# Reading a nanobody interface on a lipoyl-binding domain

The binder covers a surface of strands and loops where nonpolar side chains lie beside acidic ones. That surface belongs to a lipoyl-binding domain-containing protein from unclassified Planctomycetota, and the sequence shown may be just one domain of it.

Target: MPELGIEDQPIVVSLWLVEQGSRVAEGEPLLEVLAGPATVDLPAPADGVLIEKLVEEDDPLVVGQRLAVIESD

Starting nanobody: DVQLVESGGGLVQAGGSLRLSCAASGFTFSDAFMYWGRQAPGKGREWVSGITRRGIPFAYASSVKGRFTISRDNAKNTLYLQMNNLKPEDTALYYCVKLKSSGRHGRSFDDDFHYWGQGTQVTVSS

Nothing here is measured in a lab: the structures are predicted, and every effect is judged by computation. Numbering runs sequentially along each chain rather than following an antibody scheme. Replacements are always in the binder, and each variant is built on and compared with the running best.

## The three binding loops

Problem. What does F33Y/S108L, in CDR1 and CDR3, do to the starting design?

Solution. The pair is computed to be unfavorable. Binder F33 rests on target V12, S14 and L34, while binder S108 only grazes target T39. An added hydroxyl may suit that largely nonpolar patch poorly, but the variant cannot be placed reliably, so the cause stays open.

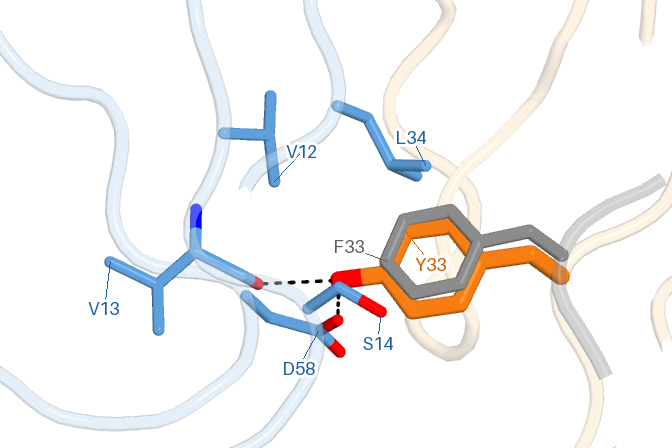
F33Y near target V12, S14 and L34, with the old side chain gray, the new one orange and target residues blue. In every panel, a dashed line is a polar contact in that particular model; a bond that most other predictions lack is treated as absent in the text.

Problem. How does G106D/R107Y, in CDR3, fare?

Solution. It is expected to reduce affinity. Both original residues merely brush target T39, and the variant has no dependable pose. Adding an acid and removing a base may be costly against so acidic a target.

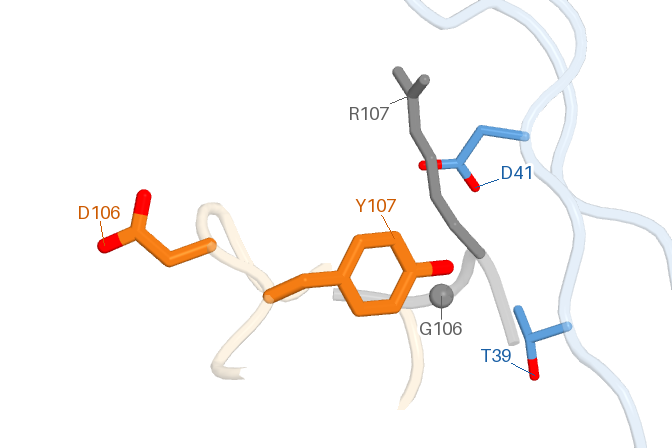
G106D/R107Y laid onto the earlier design's pose, near target T39 and D41.

Problem. What follows from R54K/F58V in CDR2, together with R107S?

Solution. This variant is computed to be unfavorable. Binder R54 forms a salt bridge with target D59, and binder F58 covers target V12, L34 and G36. Valine offers less nonpolar surface and serine removes a charge, though an uncertain pose leaves these as guesses.

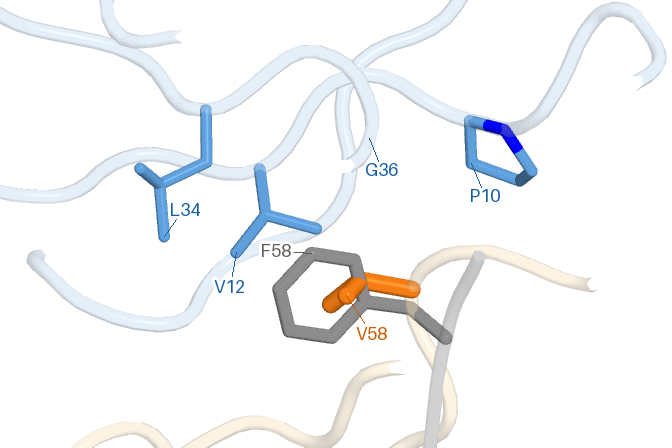
F58V near target P10, V12, L34 and G36.

Problem. And Y35L/R53K/S102Y, with one replacement in each loop?

Solution. Affinity is expected to fall, so the start remains the running best. Binder Y35 and R53 hydrogen-bond to the target backbone at G36 and S14, respectively, while binder S102 hardly reaches target L15. Leucine lacks tyrosine's hydroxyl, but no trustworthy pose shows what is lost.

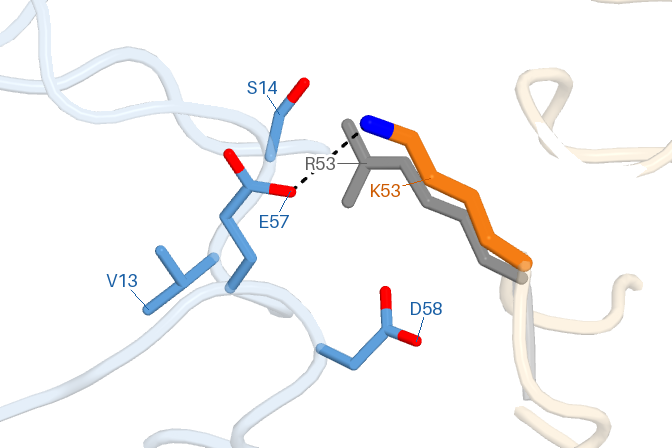
R53K near target V13, S14, E57 and D58.

Problem. What comes of S102R/H114F, both in CDR3?

Solution. The pair is computed to be strongly favorable and becomes the running best. Binder R102 now lies along target L15, L17 and E32 and forms salt bridges with E32 and D41. Arginine seems well suited here, with a hydrocarbon stem for the leucines and a positive tip for the acids.

Binder F114 packs against target P37, giving up histidine's hydrogen bond to that residue's backbone. The pose also shifts: the backbones of binder A59 and Y60 bond to target Q9, and binder R107 settles against target T39. Neither replacement is tested alone, so the gain belongs to the pair.

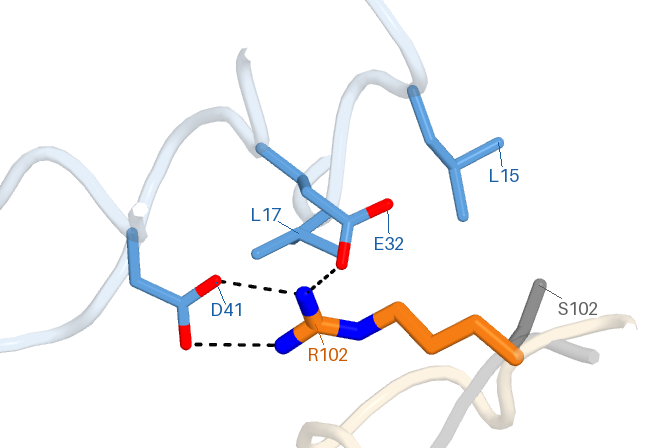
S102R near target L15, L17, E32 and D41.

## CDR2 and CDR3

Problem. How does this design respond to R53K/A59N in CDR2?

Solution. The change is expected to reduce affinity sharply. Binder K53 keeps its hydrogen bonds, but its salt bridge moves from target D58 to E57. Binder N59 touches target G36, and both backbone bonds to target Q9 vanish, along with binder R107's packing on target T39. A new salt bridge from binder R104 to target E28 apparently cannot compensate.

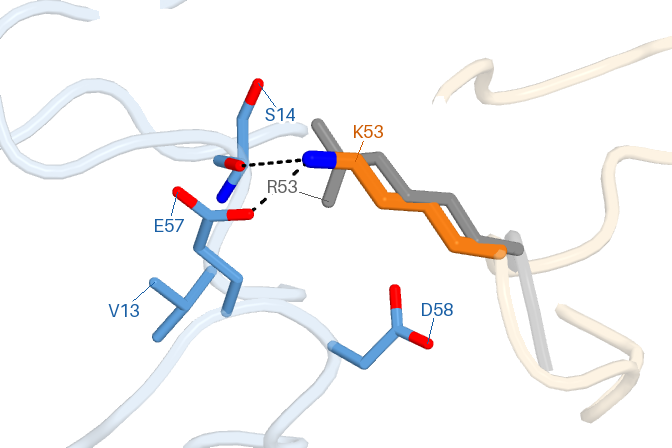
R53K beside target V13, S14, E57 and D58.

Problem. What about A59V in CDR2 with L99R/R104E in CDR3?

Solution. The variant is computed to be about neutral, and the running best stands. Binder V59 trades a bond to target Q9 for packing on G36. Binder R99 keeps leucine's contact with target L34, adding hydrogen bonds to S14 and T39 and a salt bridge with E32. However, binder R107 loses E32 and T39, so one arginine may simply substitute for another. Position 104 makes no lasting contact before or after.

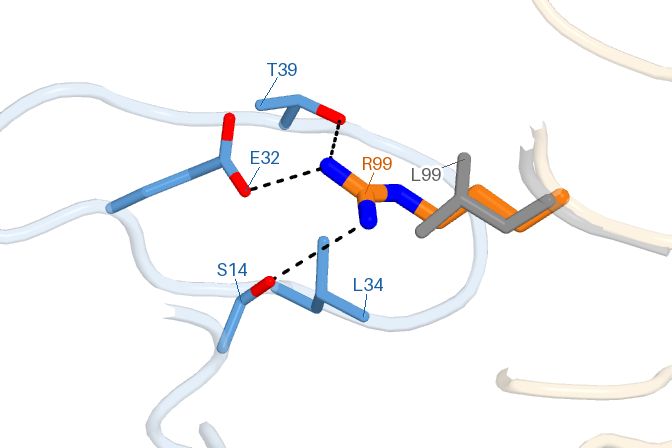
L99R near target S14, E32, L34 and T39.

Problem. Where does R54N/L99I/R107D lead?

Solution. It is computed to be strongly unfavorable. Binder N54 still touches target D58 but loses arginine's salt bridge and backbone hydrogen bond. Binder D107 lets go of target E32 and T39, while I99 preserves the packing on target L34. Losing two positive charges and adding a negative one is a plausible cause.

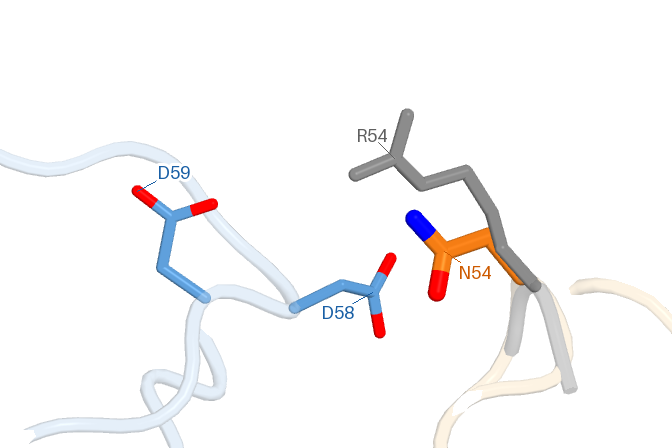
R54N near target D58 and D59.

Problem. What is the effect of L99R/D112E, within CDR3?

Solution. Affinity is expected to decline. Binder R99 stays on target L34 and hydrogen-bonds to T39 and the P37 backbone, while position 112 remains out of steady contact. Binder R107 again loses target E32 and T39, and this time R99 does not take over the salt bridge. That may explain the decline, despite new bridges from binder R53 and R104 to target E57.

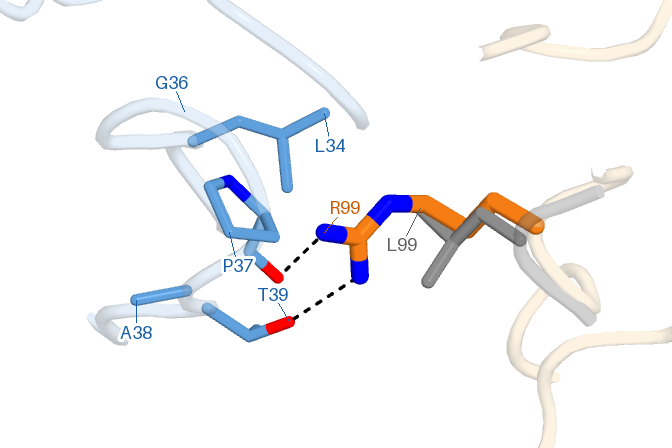
L99R near target L34, G36, P37 and T39.

## CDR1, CDR2 and the end of CDR3

Problem. How does F33W/Y35L/A59L turn out?

Solution. The combination is computed to be highly unfavorable, and its pose is unresolved. Tryptophan may crowd the space binder F33 fills against target V12, S14 and L34. Leucine at 35 cannot make tyrosine's bond to target G36, and what becomes of position 59's bond to target Q9 is unknown.

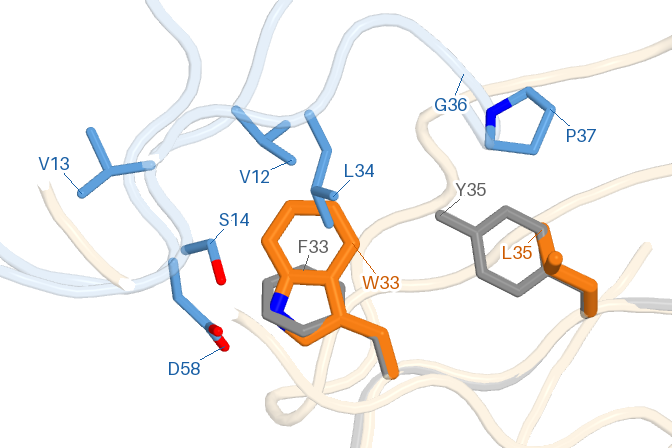
F33W/Y35L laid onto the earlier design's pose, near target V12, S14, L34, G36 and P37.

Problem. How does I56N/A59V/F113Y turn out?

Solution. It is expected to enhance affinity and is carried forward as the running best. Binder V59 exchanges alanine's backbone bond to target Q9 for packing against I6, Q9 and G36. Binder N56 loses a faint touch on target D58, and Y113, like phenylalanine, scarcely meets target T39. A small branched side chain may fit well at 59, but A59V also appears in the neutral variant and cannot take sole credit.

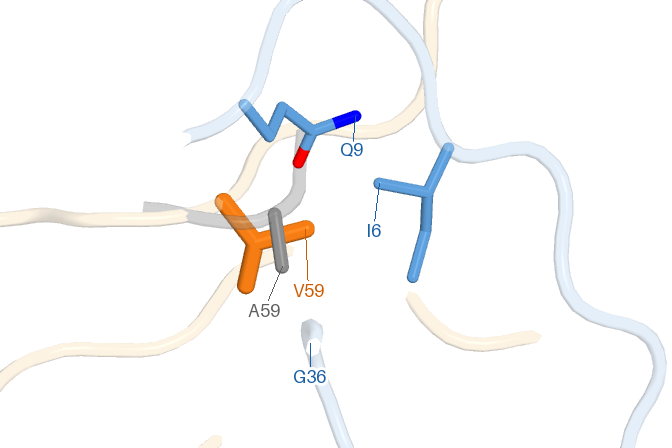
A59V near target I6, Q9 and G36.

## The residues facing the target's acids

Problem. What happens with V59W in CDR2 and R102I in CDR3?

Solution. A large drop in affinity is expected. Binder I102 holds none of arginine's contacts with target L15, L17, E32 and D41, suggesting that nonpolar character alone is insufficient. Binder W59 leaves target I6 and reaches P37, the pose shifts, and binder R107 comes off target T39.

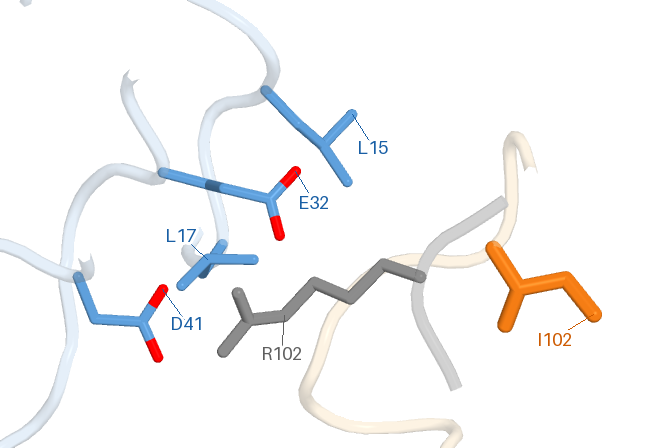
R102I near target L15, L17, E32 and D41.

Problem. What does R107K/Y113W do in CDR3?

Solution. It is computed to be very unfavorable. Binder R107 packs on target E32 and T39 and pairs with E32's charge, whereas lysine holds no stable contact. Binder W113 loses tyrosine's marginal touch on target T39. Arginine's reach and flat charged group may matter, although the tryptophan could also disturb the loop.

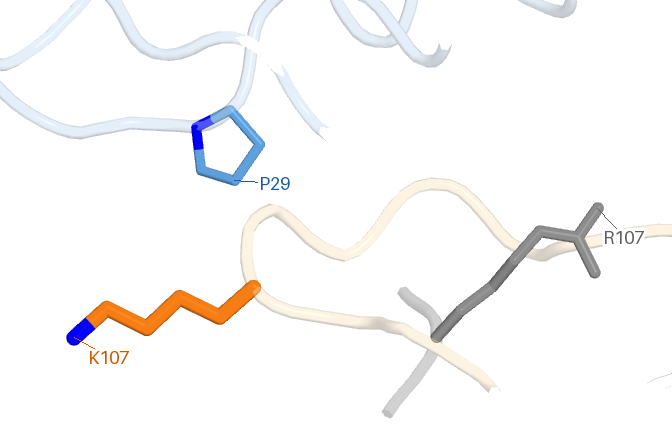
R107K, with the old binder laid onto the new pose and target P29 drawn.

Problem. How do the two lysines of R53K/R102K compare?

Solution. They are expected to reduce affinity greatly. Binder K53 again moves its salt bridge from target D58 to E57. Binder K102 keeps both bridges, to target E32 and D41, but loses L15, and binder R107 slips off target T39. So much survives that the contacts only partly explain the size of the loss.

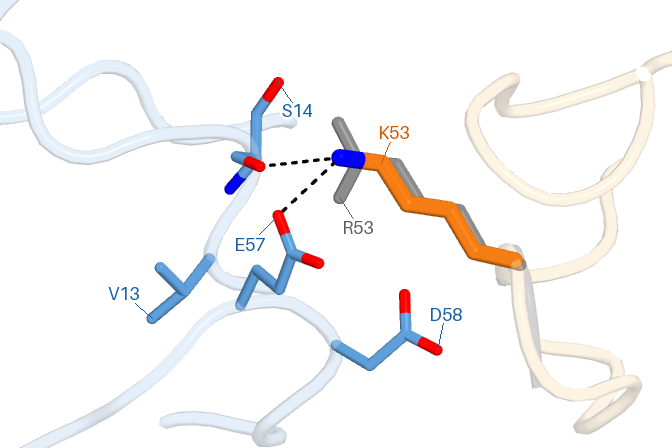
R53K alongside target V13, S14, E57 and D58.

Problem. What results from F33T in CDR1 and R54G in CDR2?

Solution. The pair is computed to be markedly unfavorable. In the running best, binder F33 spans target V12, S14, L34 and D58, while binder R54 bridges to target D58 and D59 and bonds to the E57 backbone. The smaller residues probably cannot supply these contacts, though no credible pose confirms it.

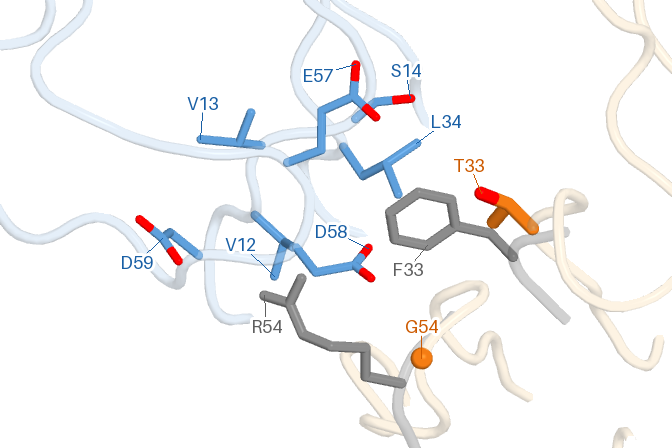
F33T/R54G near target V12, S14, L34, E57, D58 and D59.

Problem. What is the outcome of R54F/R102E/F109Y?

Solution. Affinity is expected to fall steeply, and the variant's position is uncertain. Phenylalanine cannot pair with target D58 and D59, and glutamate at binder 102 would likely be repelled by target E32 and D41. Binder F109 has no steady contact to lose.

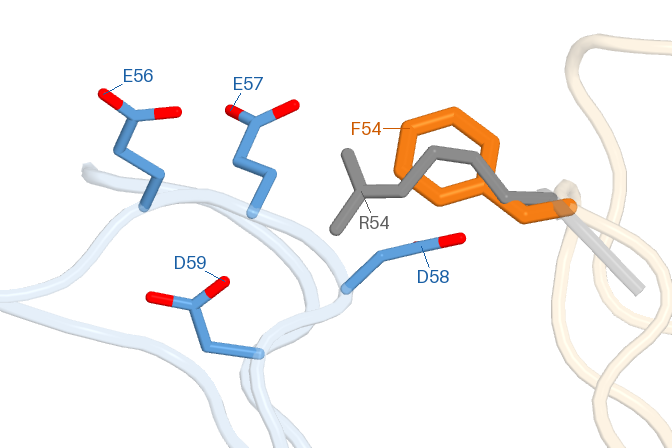
R54F near target E56, E57, D58 and D59.

## The whole interface

The best design overall carries I56N/A59V/S102R/F113Y/H114F. It is computed to be far more favorable than the start, with moderate confidence in its predicted interface.

Final nanobody: DVQLVESGGGLVQAGGSLRLSCAASGFTFSDAFMYWGRQAPGKGREWVSGITRRGNPFVYASSVKGRFTISRDNAKNTLYLQMNNLKPEDTALYYCVKLKSRGRHGRSFDDDYFYWGQGTQVTVSS

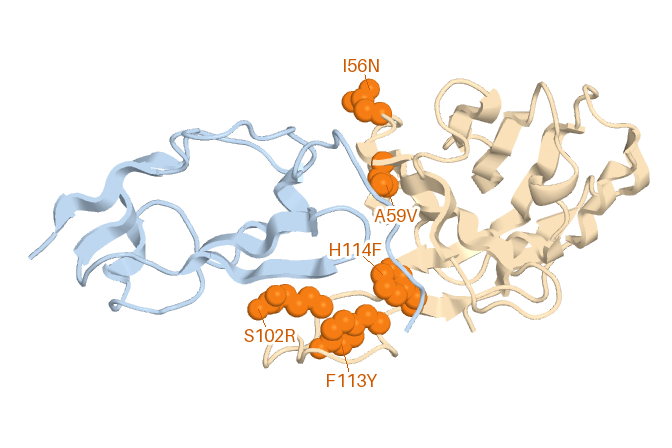
The final complex, with the target pale blue, the binder pale orange and side chains that differ from the start as orange spheres.

The predictions favor a nonpolar center flanked by arginines, though every variant changes several residues, so preferences at single positions are inferences. In the center, binder F33, F58 and L99 cover target L34, the two phenylalanines also reaching V12. Binder Y35 bonds to target G36 and joins W47 and F114 around target P37. At the edge, a compact valine at binder 59 meets target I6 and Q9, beside Y60's backbone bond to Q9.

On one flank, binder R53 and R54 engage target D58, with R54 also reaching D59. On the other, binder R102 and R107 engage target E32, with R102 also reaching D41, L15 and L17. The predictions argue against replacing these arginines, even with lysine, and against putting acids in their place. They also favor leaving the aromatic residues at binder 33, 35 and 58 as they are.